# Side-chain requirements of a minibinder for a glycosyl hydrolase 115 domain protein

The target was a Bacteroidota protein containing a glycosyl hydrolase 115 C-terminal domain, and the sequence used may represent only one domain of it.

Target sequence: MFDDTILFEEKNGFVAVEAEHFYKQSKSQIRQWFRVSTAEVPSVDNYQDTEHSNNASNQSYIEILPDTRITHADKLVCGDNFSDKPGVLGIVHYQVKINSSGRYYVWVRAFSTGSEDNGIHVGINNTWPLHGQKMQWCEGKNKWTWASKQRTKEVHCGVPNEIYLDFETAGIHDIQFSMREDGFEFDKFILTKDINYSPM

Starting minibinder, 73 residues: MREIEVVFDGKTKRARETGNNISPEQLNLSSFVSFIEIDGKKYAAWLEKIDDEKDPSKAKYEITETPQEVKDD

The two are predicted to dock like this:
């Protein structure tokens, strides 16, 4: 455990955060985020020893467990292994100081093996704005991959540049991510004001 | 402001670091974002420590993600 809360400070419209540096989690009774590294593998039912720490930043990441929907044949149970609504299950919290208010596009680096572990929601200060919901991966399976795309009814793999948070005021904000699909593997995230930026 | 050694596109470069996203007491982390200047261009760059050096001022880093070029205006 980190004894002190890490405060990440935005500068020049840019801030980046390792996912394992959350200061708390909430709504974790059914699904919980676990820190995973080469030295620490979660002790959770059905967790296999296949971990992806070697190519994660700081050789560590977080995963929302247990992972019970591995294939399309596994039953989807809303409120248990899947949450289409943000802020319902498995919330991790980060302290971020924003000096320049305005719109920040959100990039997340994640590892997915299929279509059942490739979505997450992002929010701010206990609110879940529309453009933080349903961040989506389709490409880059079996490797750490960046995305900033929002799943829509018309575009299942996500519309680029549609995941963002609007900061109305400067100051310290609580950046939050909540589960959409169990088994999601989360390395790090970026907030940037530059719509043309891509970490890829 | 300090000079650091970074690996960028497989080449070793000297970079001038002017800030970062974390407080000074948190620079002990092996991966973080730094604001650096290389060859007259300014970047926000993700640095990952590539040696076992415990003194952050002597550590060597790799740029691991595409950096964001920072414009002066």
């Amino acid at each position: 455990m980190f004894d002190d809360t890490i405060l990440f400070e935005e500068k020049n419209g840019f801030v980046a955060v390792e996912a394992e540096h959350f200061y708390k989690q909430s709504k974790s009774q059914i699904r919980q985020w676990f820190r995973v590294s080469t030295a620490e593998v979660p002790s959770v039912d059905n967790y296999q020893d296949t971990e992806h720490s070697n190519n994660a930043s700081n050789q560590s990441y977080i995963e929302i467990l247990p992972d019970t929907r591995i294939t399309h044949a596994d039953k989807l149970v809303c409120g248990d292994n899947f949450s289409d609504k943000p802020g319902v299950l498995g919330i991790v919290h980060y302290q971020v100081k924003i000096n320049s208010s305005g719109r920040y596009y959100v990039w997340v680096r994640a590892f997915s093996t299929g279509s059942e572990d490739n979505g997450i929601h992002v929010g701010i200060n206990n609110t879940w704005p529309l453009h933080g919901q349903k961040m989506q991966w389709c490409e880059g399976k079996n490797k750490w991959t960046w995305a900033s795309k929002q799943r829509t009814k018309e575009v299942h793999c996500g519309v680029p540049n549609e995941i963002y948070l609007d900061f109305e005021t400067a100051g310290i904000h609580d950046i939050q991510f909540s589960m959409r699909e169990d088994g999601f593997e989360f390395d790090k995230f970026i907030l940037t004001k530059d719509i043309n930026y891509s970490p890829m | 402001m300090r000079e650091i050694e970074v690996v960028f596109d497989g080449k070793t470069k000297r970079a001038r670091e002017t800030g970062n996203n974390i407080s000074p007491e948190q620079l002990n982390l092996s991966s973080f974002v730094s604001f650096i200047e290389i060859d007259g261009k300014k970047y926000a760059a993700w640095l990952e420590k590539i040696d076992d050096e415990k003194d952050p001022s002597k550590a060597k880093y790799e740029i691991t993600e595409t950096p964001q070029e920072v414009k002066d205006d």

The site comprised target strands bearing F14 to E18, R109, W146 and K188, together with loops that included T5 to N12, H21, N58 and Y197 to M200. Each variant carried one binder substitution and was compared with the reference, the best design at that point. All structures and binding effects were computed rather than measured, and may be mistaken.

## Binder positions 20, 21 and 64

The N21G variant's engagement with the target was predicted to fade sharply. In the reference, this binder loop asparagine paired its backbone with that of target E9, hydrogen-bonded through its side chain to the backbones of E9 and A16, and rested against V15. With glycine, the binder could not be placed reliably, plausibly because the amide that tethered the loop was gone.

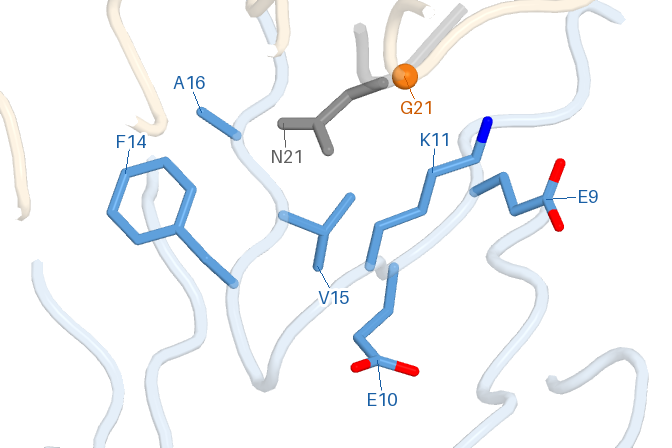
N21G is shown with the old residue in gray, the new in orange, and target residues including E9, V15 and A16 in blue. Throughout, dashed lines are the polar contacts of just the one model drawn; a bond that most other predictions lack is treated as absent in the text.

The predicted affinity conferred by T64E trailed that of the reference by a wide margin. Binder T64 lay in a loop and only grazed target K188, yet glutamate, which might have paired with that lysine, left no dependable model of the complex. So slight an original contact did not explain the loss.

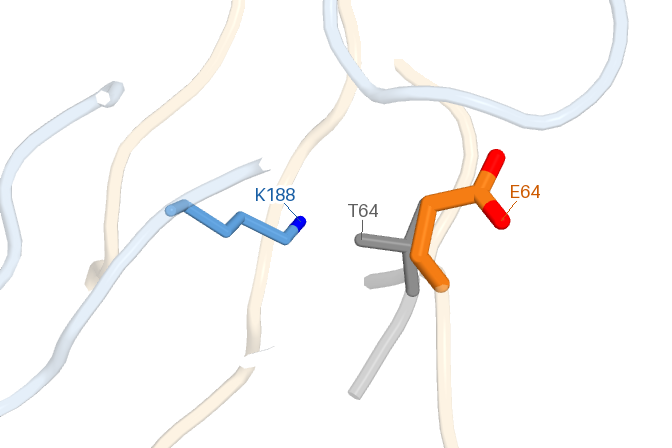
T64E is shown beside target K188.

When N20T was tried, modelled binding rose, and this variant became the reference. Both residues at this position, in the binder's second strand, made a backbone hydrogen bond to target K11, so the contacts did not account for the gain. Threonine's β-branched side chain generally favors strands and may have steadied this one.

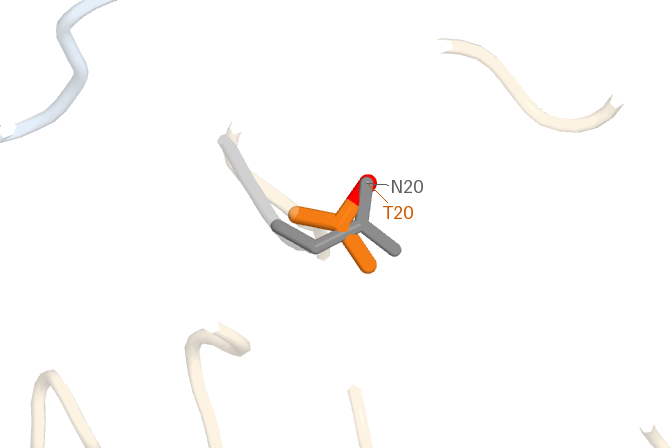
N20T is shown with no target residue near enough to be drawn.

## The third strand and the loop entering it

The S30T variant's engagement was predicted to intensify greatly, and the substitution joined N20T in the reference. Serine in this binder loop had hydrogen-bonded to target N58; threonine kept that bond and added one through its backbone. Nearby, binder L27 settled against target I6 and H21, binder Q26 left I6 to bond with the backbone of target T5, and binder S31 lost a bond to target S57. The extra methyl group may have restricted the loop to a better-fitting shape while preserving the hydroxyl.

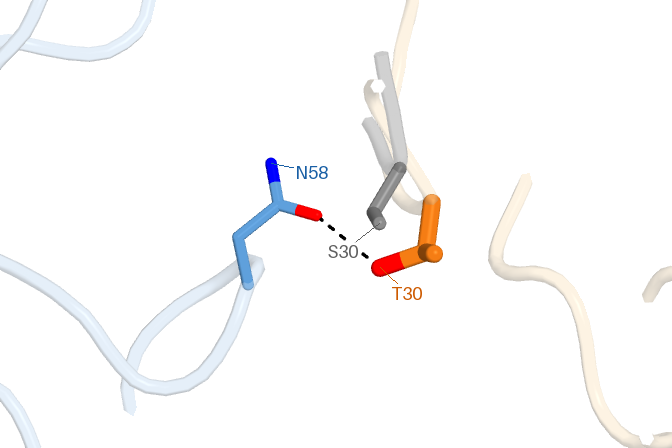
S30T is shown beside target N58.

The computed affinity of S31G fell far short of the reference. Binder S31, in the third strand, had hydrogen-bonded to target E18 through its side chain and to target N58 through its backbone. The variant had no convincing bound arrangement, perhaps because glycine offered the carboxylate no hydroxyl partner and loosened the strand.

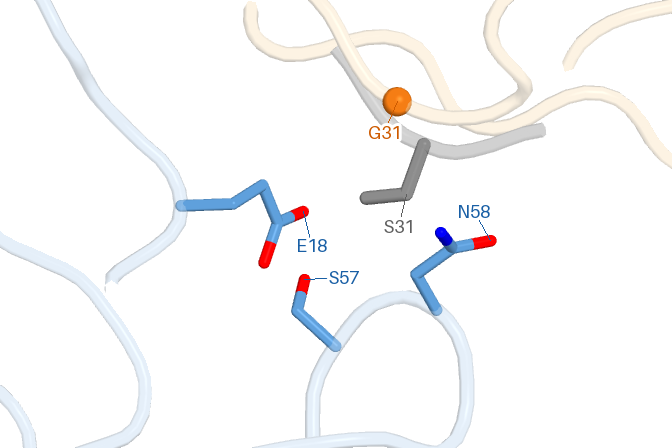
S31G is shown with target E18, S57 and N58.

With V33W, modelled binding dropped steeply. Valine in the binder's third strand had lain against target F14 and A16, a nonpolar patch suited to a compact side chain. Tryptophan left the binder's position uncertain, suggesting that the indole was too large to fit between the two proteins.

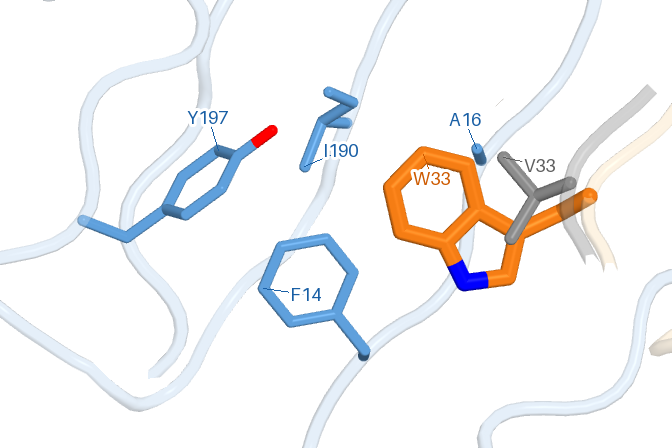
V33W is shown with target F14, A16, I190 and Y197.

## The loops around the binder's strands

The E65A variant's engagement was expected to weaken severely. Binder E65 had formed salt bridges with target R109 and K188, hydrogen-bonded to target W146, and leaned on both W146 and K188. Alanine could supply neither the charge nor the reach for this basic patch, which probably explained why no reliable complex emerged.

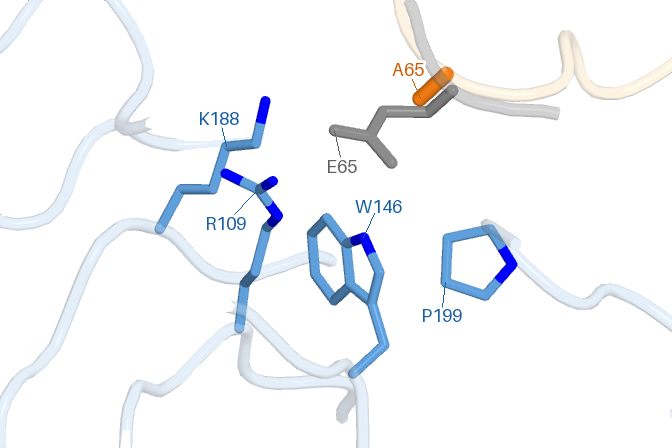
E65A is shown with target R109, W146, K188 and P199.

The affinity predicted for N21Y lay far below that of the reference, in which binder N21 bonded to the backbone of target F14 as well as E9 and A16. Tyrosine, like glycine, gave no trustworthy placement. Losses with both a smaller and a larger residue suggested that the position depended on the size and hydrogen-bonding geometry of asparagine.

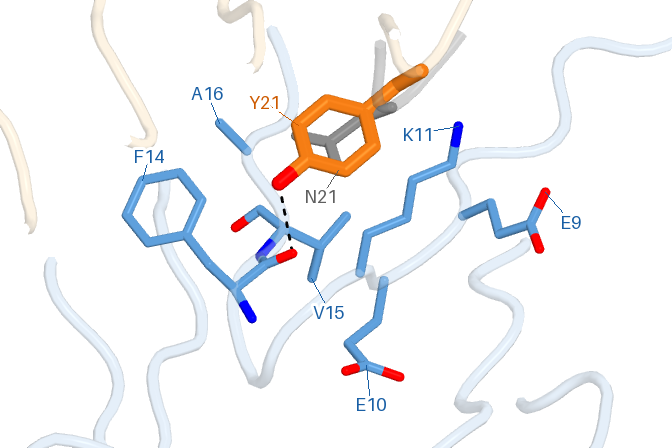
N21Y is shown with target residues including E9, F14, V15 and A16.

When T64L was tried, computed binding dropped. Binder T64 had no persistent target contact in this reference, and leucine merely brushed target S57 and K188. Since glutamate had also been unfavorable, threonine may have supported the binder's own loop next to E65, although the contacts did not establish this.

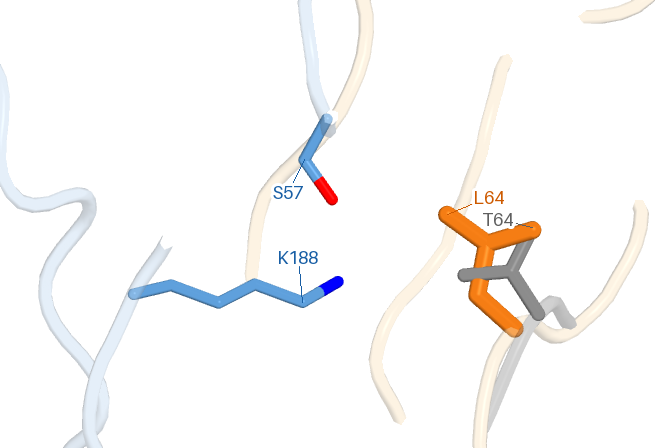
T64L is shown with target S57 and K188.

The T30I variant's engagement was predicted to fade markedly. Binder T30 had held target N58 through both side-chain and backbone hydrogen bonds, whereas isoleucine yielded no well-defined complex. Isoleucine retains the β-branch but lacks the hydroxyl shared by serine and threonine, so branching alone appeared insufficient.

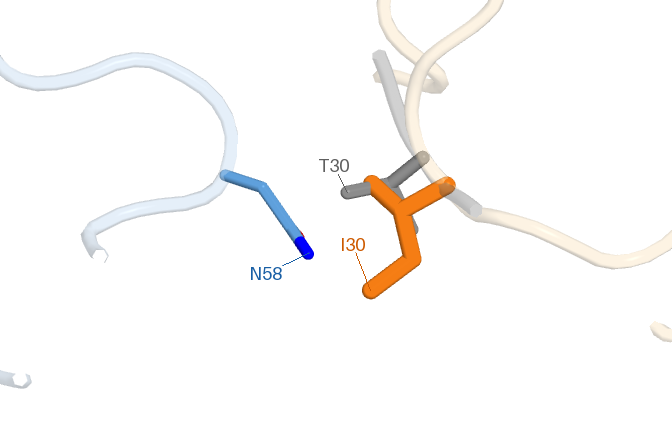
T30I is shown beside target N58.

## The surfaces around target F14 and N58

The modelled affinity conferred by F35Y was far below that of the reference. Phenylalanine in the binder's third strand had rested on target K11 and F14. Tyrosine kept the K11 contact and hydrogen-bonded to the backbones of target E9 and F14, but no longer packed against F14. Binder W46 gained a bond to target E18, while binder N21 lost its side-chain bonds to E9 and F14 and binder L27 parted from target H21. The new hydroxyl may thus have competed with N21 for the same backbone groups.

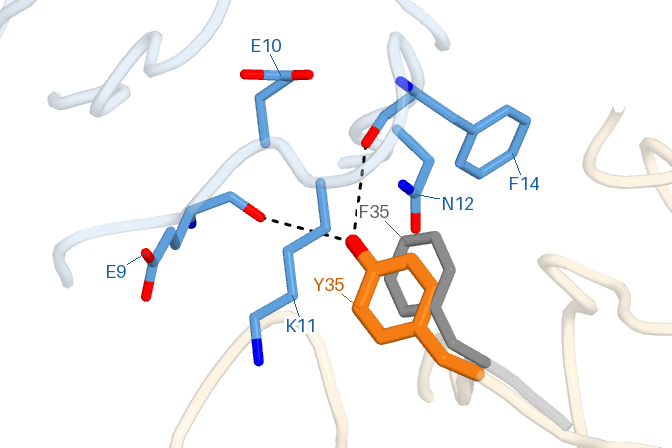
F35Y is shown with target residues including E9, K11 and F14.

With L29N, predicted binding declined. The binder's loop leucine had only skimmed target E18, H21 and N58, whereas asparagine hydrogen-bonded to H21 and N58 and lay against the latter. Binder L27 also reached target F8, and binder S31 bonded to target S57. However, the bond from binder Q26 to the target T5 backbone disappeared, as did that from the S31 backbone to N58, and these losses may have outweighed the gains.

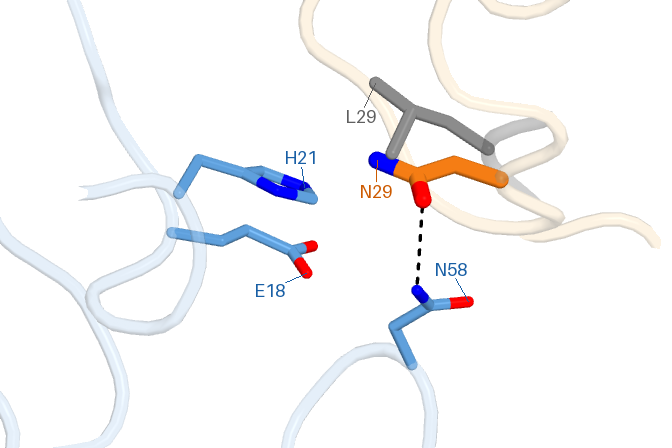
L29N is shown with target E18, H21 and N58.

The S31P variant's engagement was computed to weaken drastically. Where binder S31 had bonded to target E18 and N58, proline left the binding mode unresolved. Like glycine, it lacks a hydroxyl for E18, a possible common cause; it also removes the backbone NH and tends to disrupt strands.

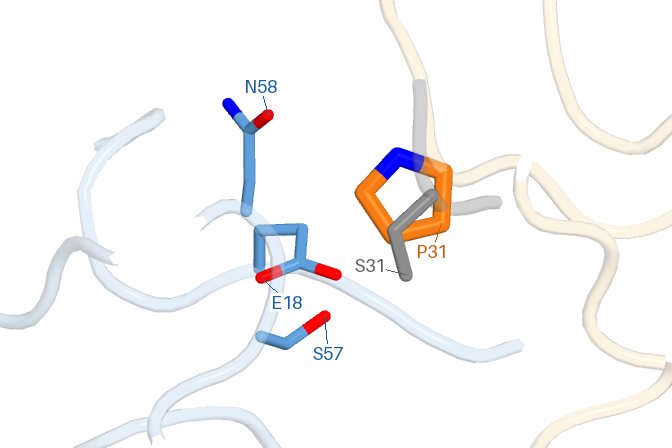
S31P is shown with target E18, S57 and N58.

The expected affinity of Q68V lagged far behind that of the reference. Glutamine in this binder loop had stretched across target F14 and Y197 and hydrogen-bonded to target T192. No credible complex was obtained with valine, which lacks a polar tip and was probably too short to cover the aromatic surface.

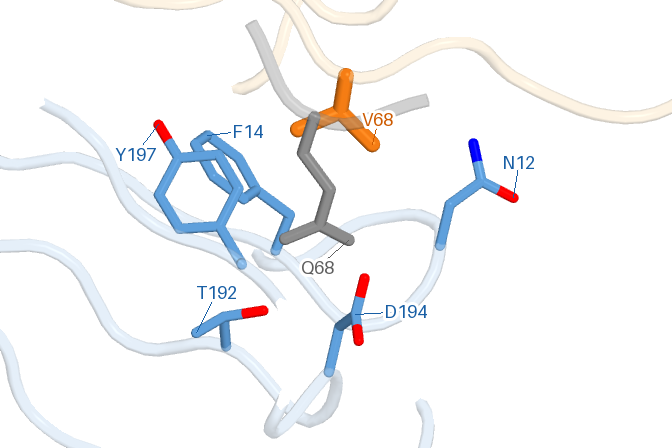
Q68V is shown with target residues including F14, T192 and Y197.

When L29I was tried, modelled binding fell heavily. Isoleucine sat against target H21 more fully than leucine had, and binder W46 gained contact with target V17. Yet binder L27 lost H21, and binder T30 and S31 both lost their backbone bonds to target N58. Both substitutions at position 29 therefore added local contact while costing neighboring bonds, consistent with a shift of the loop.

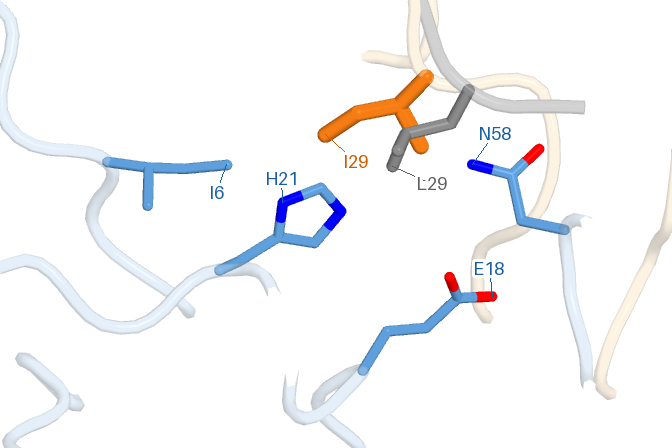
L29I is shown with target I6, E18, H21 and N58.

## The interface as a whole

The best design carried N20T and S30T. Its predicted binding was far better than that of the start, and its interface was modelled with confidence.

Final sequence: MREIEVVFDGKTKRARETGTNISPEQLNLTSFVSFIEIDGKKYAAWLEKIDDEKDPSKAKYEITETPQEVKDD

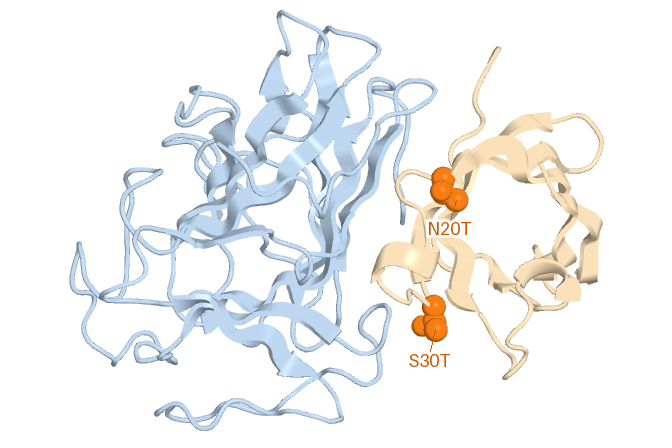
The final complex is shown with the target in pale blue, the binder in pale orange, and the side chains changed by N20T and S30T as orange spheres.

The predictions favored a closely fitted nonpolar center surrounded by specific polar contacts. At the center, compact V33 and aromatic F35 of the binder covered target F14, supported by binder A44 and W46, which were not varied. Around them, the binder fared best with asparagine at 21 for the target backbone, serine at 31 for target E18, glutamate at 65 for target R109 and K188, and glutamine at 68 for target T192 and Y197. Threonine was preferred at binder position 30, facing target N58, and at 20, possibly for strand stability.

The predictions disfavored removing these polar groups, adding bulk at binder position 33 or adding a hydroxyl at 35. They also favored retaining binder L29 and T64 despite their scant target contact, and avoiding new contacts that came at the expense of existing hydrogen bonds to N58 or to the target backbone.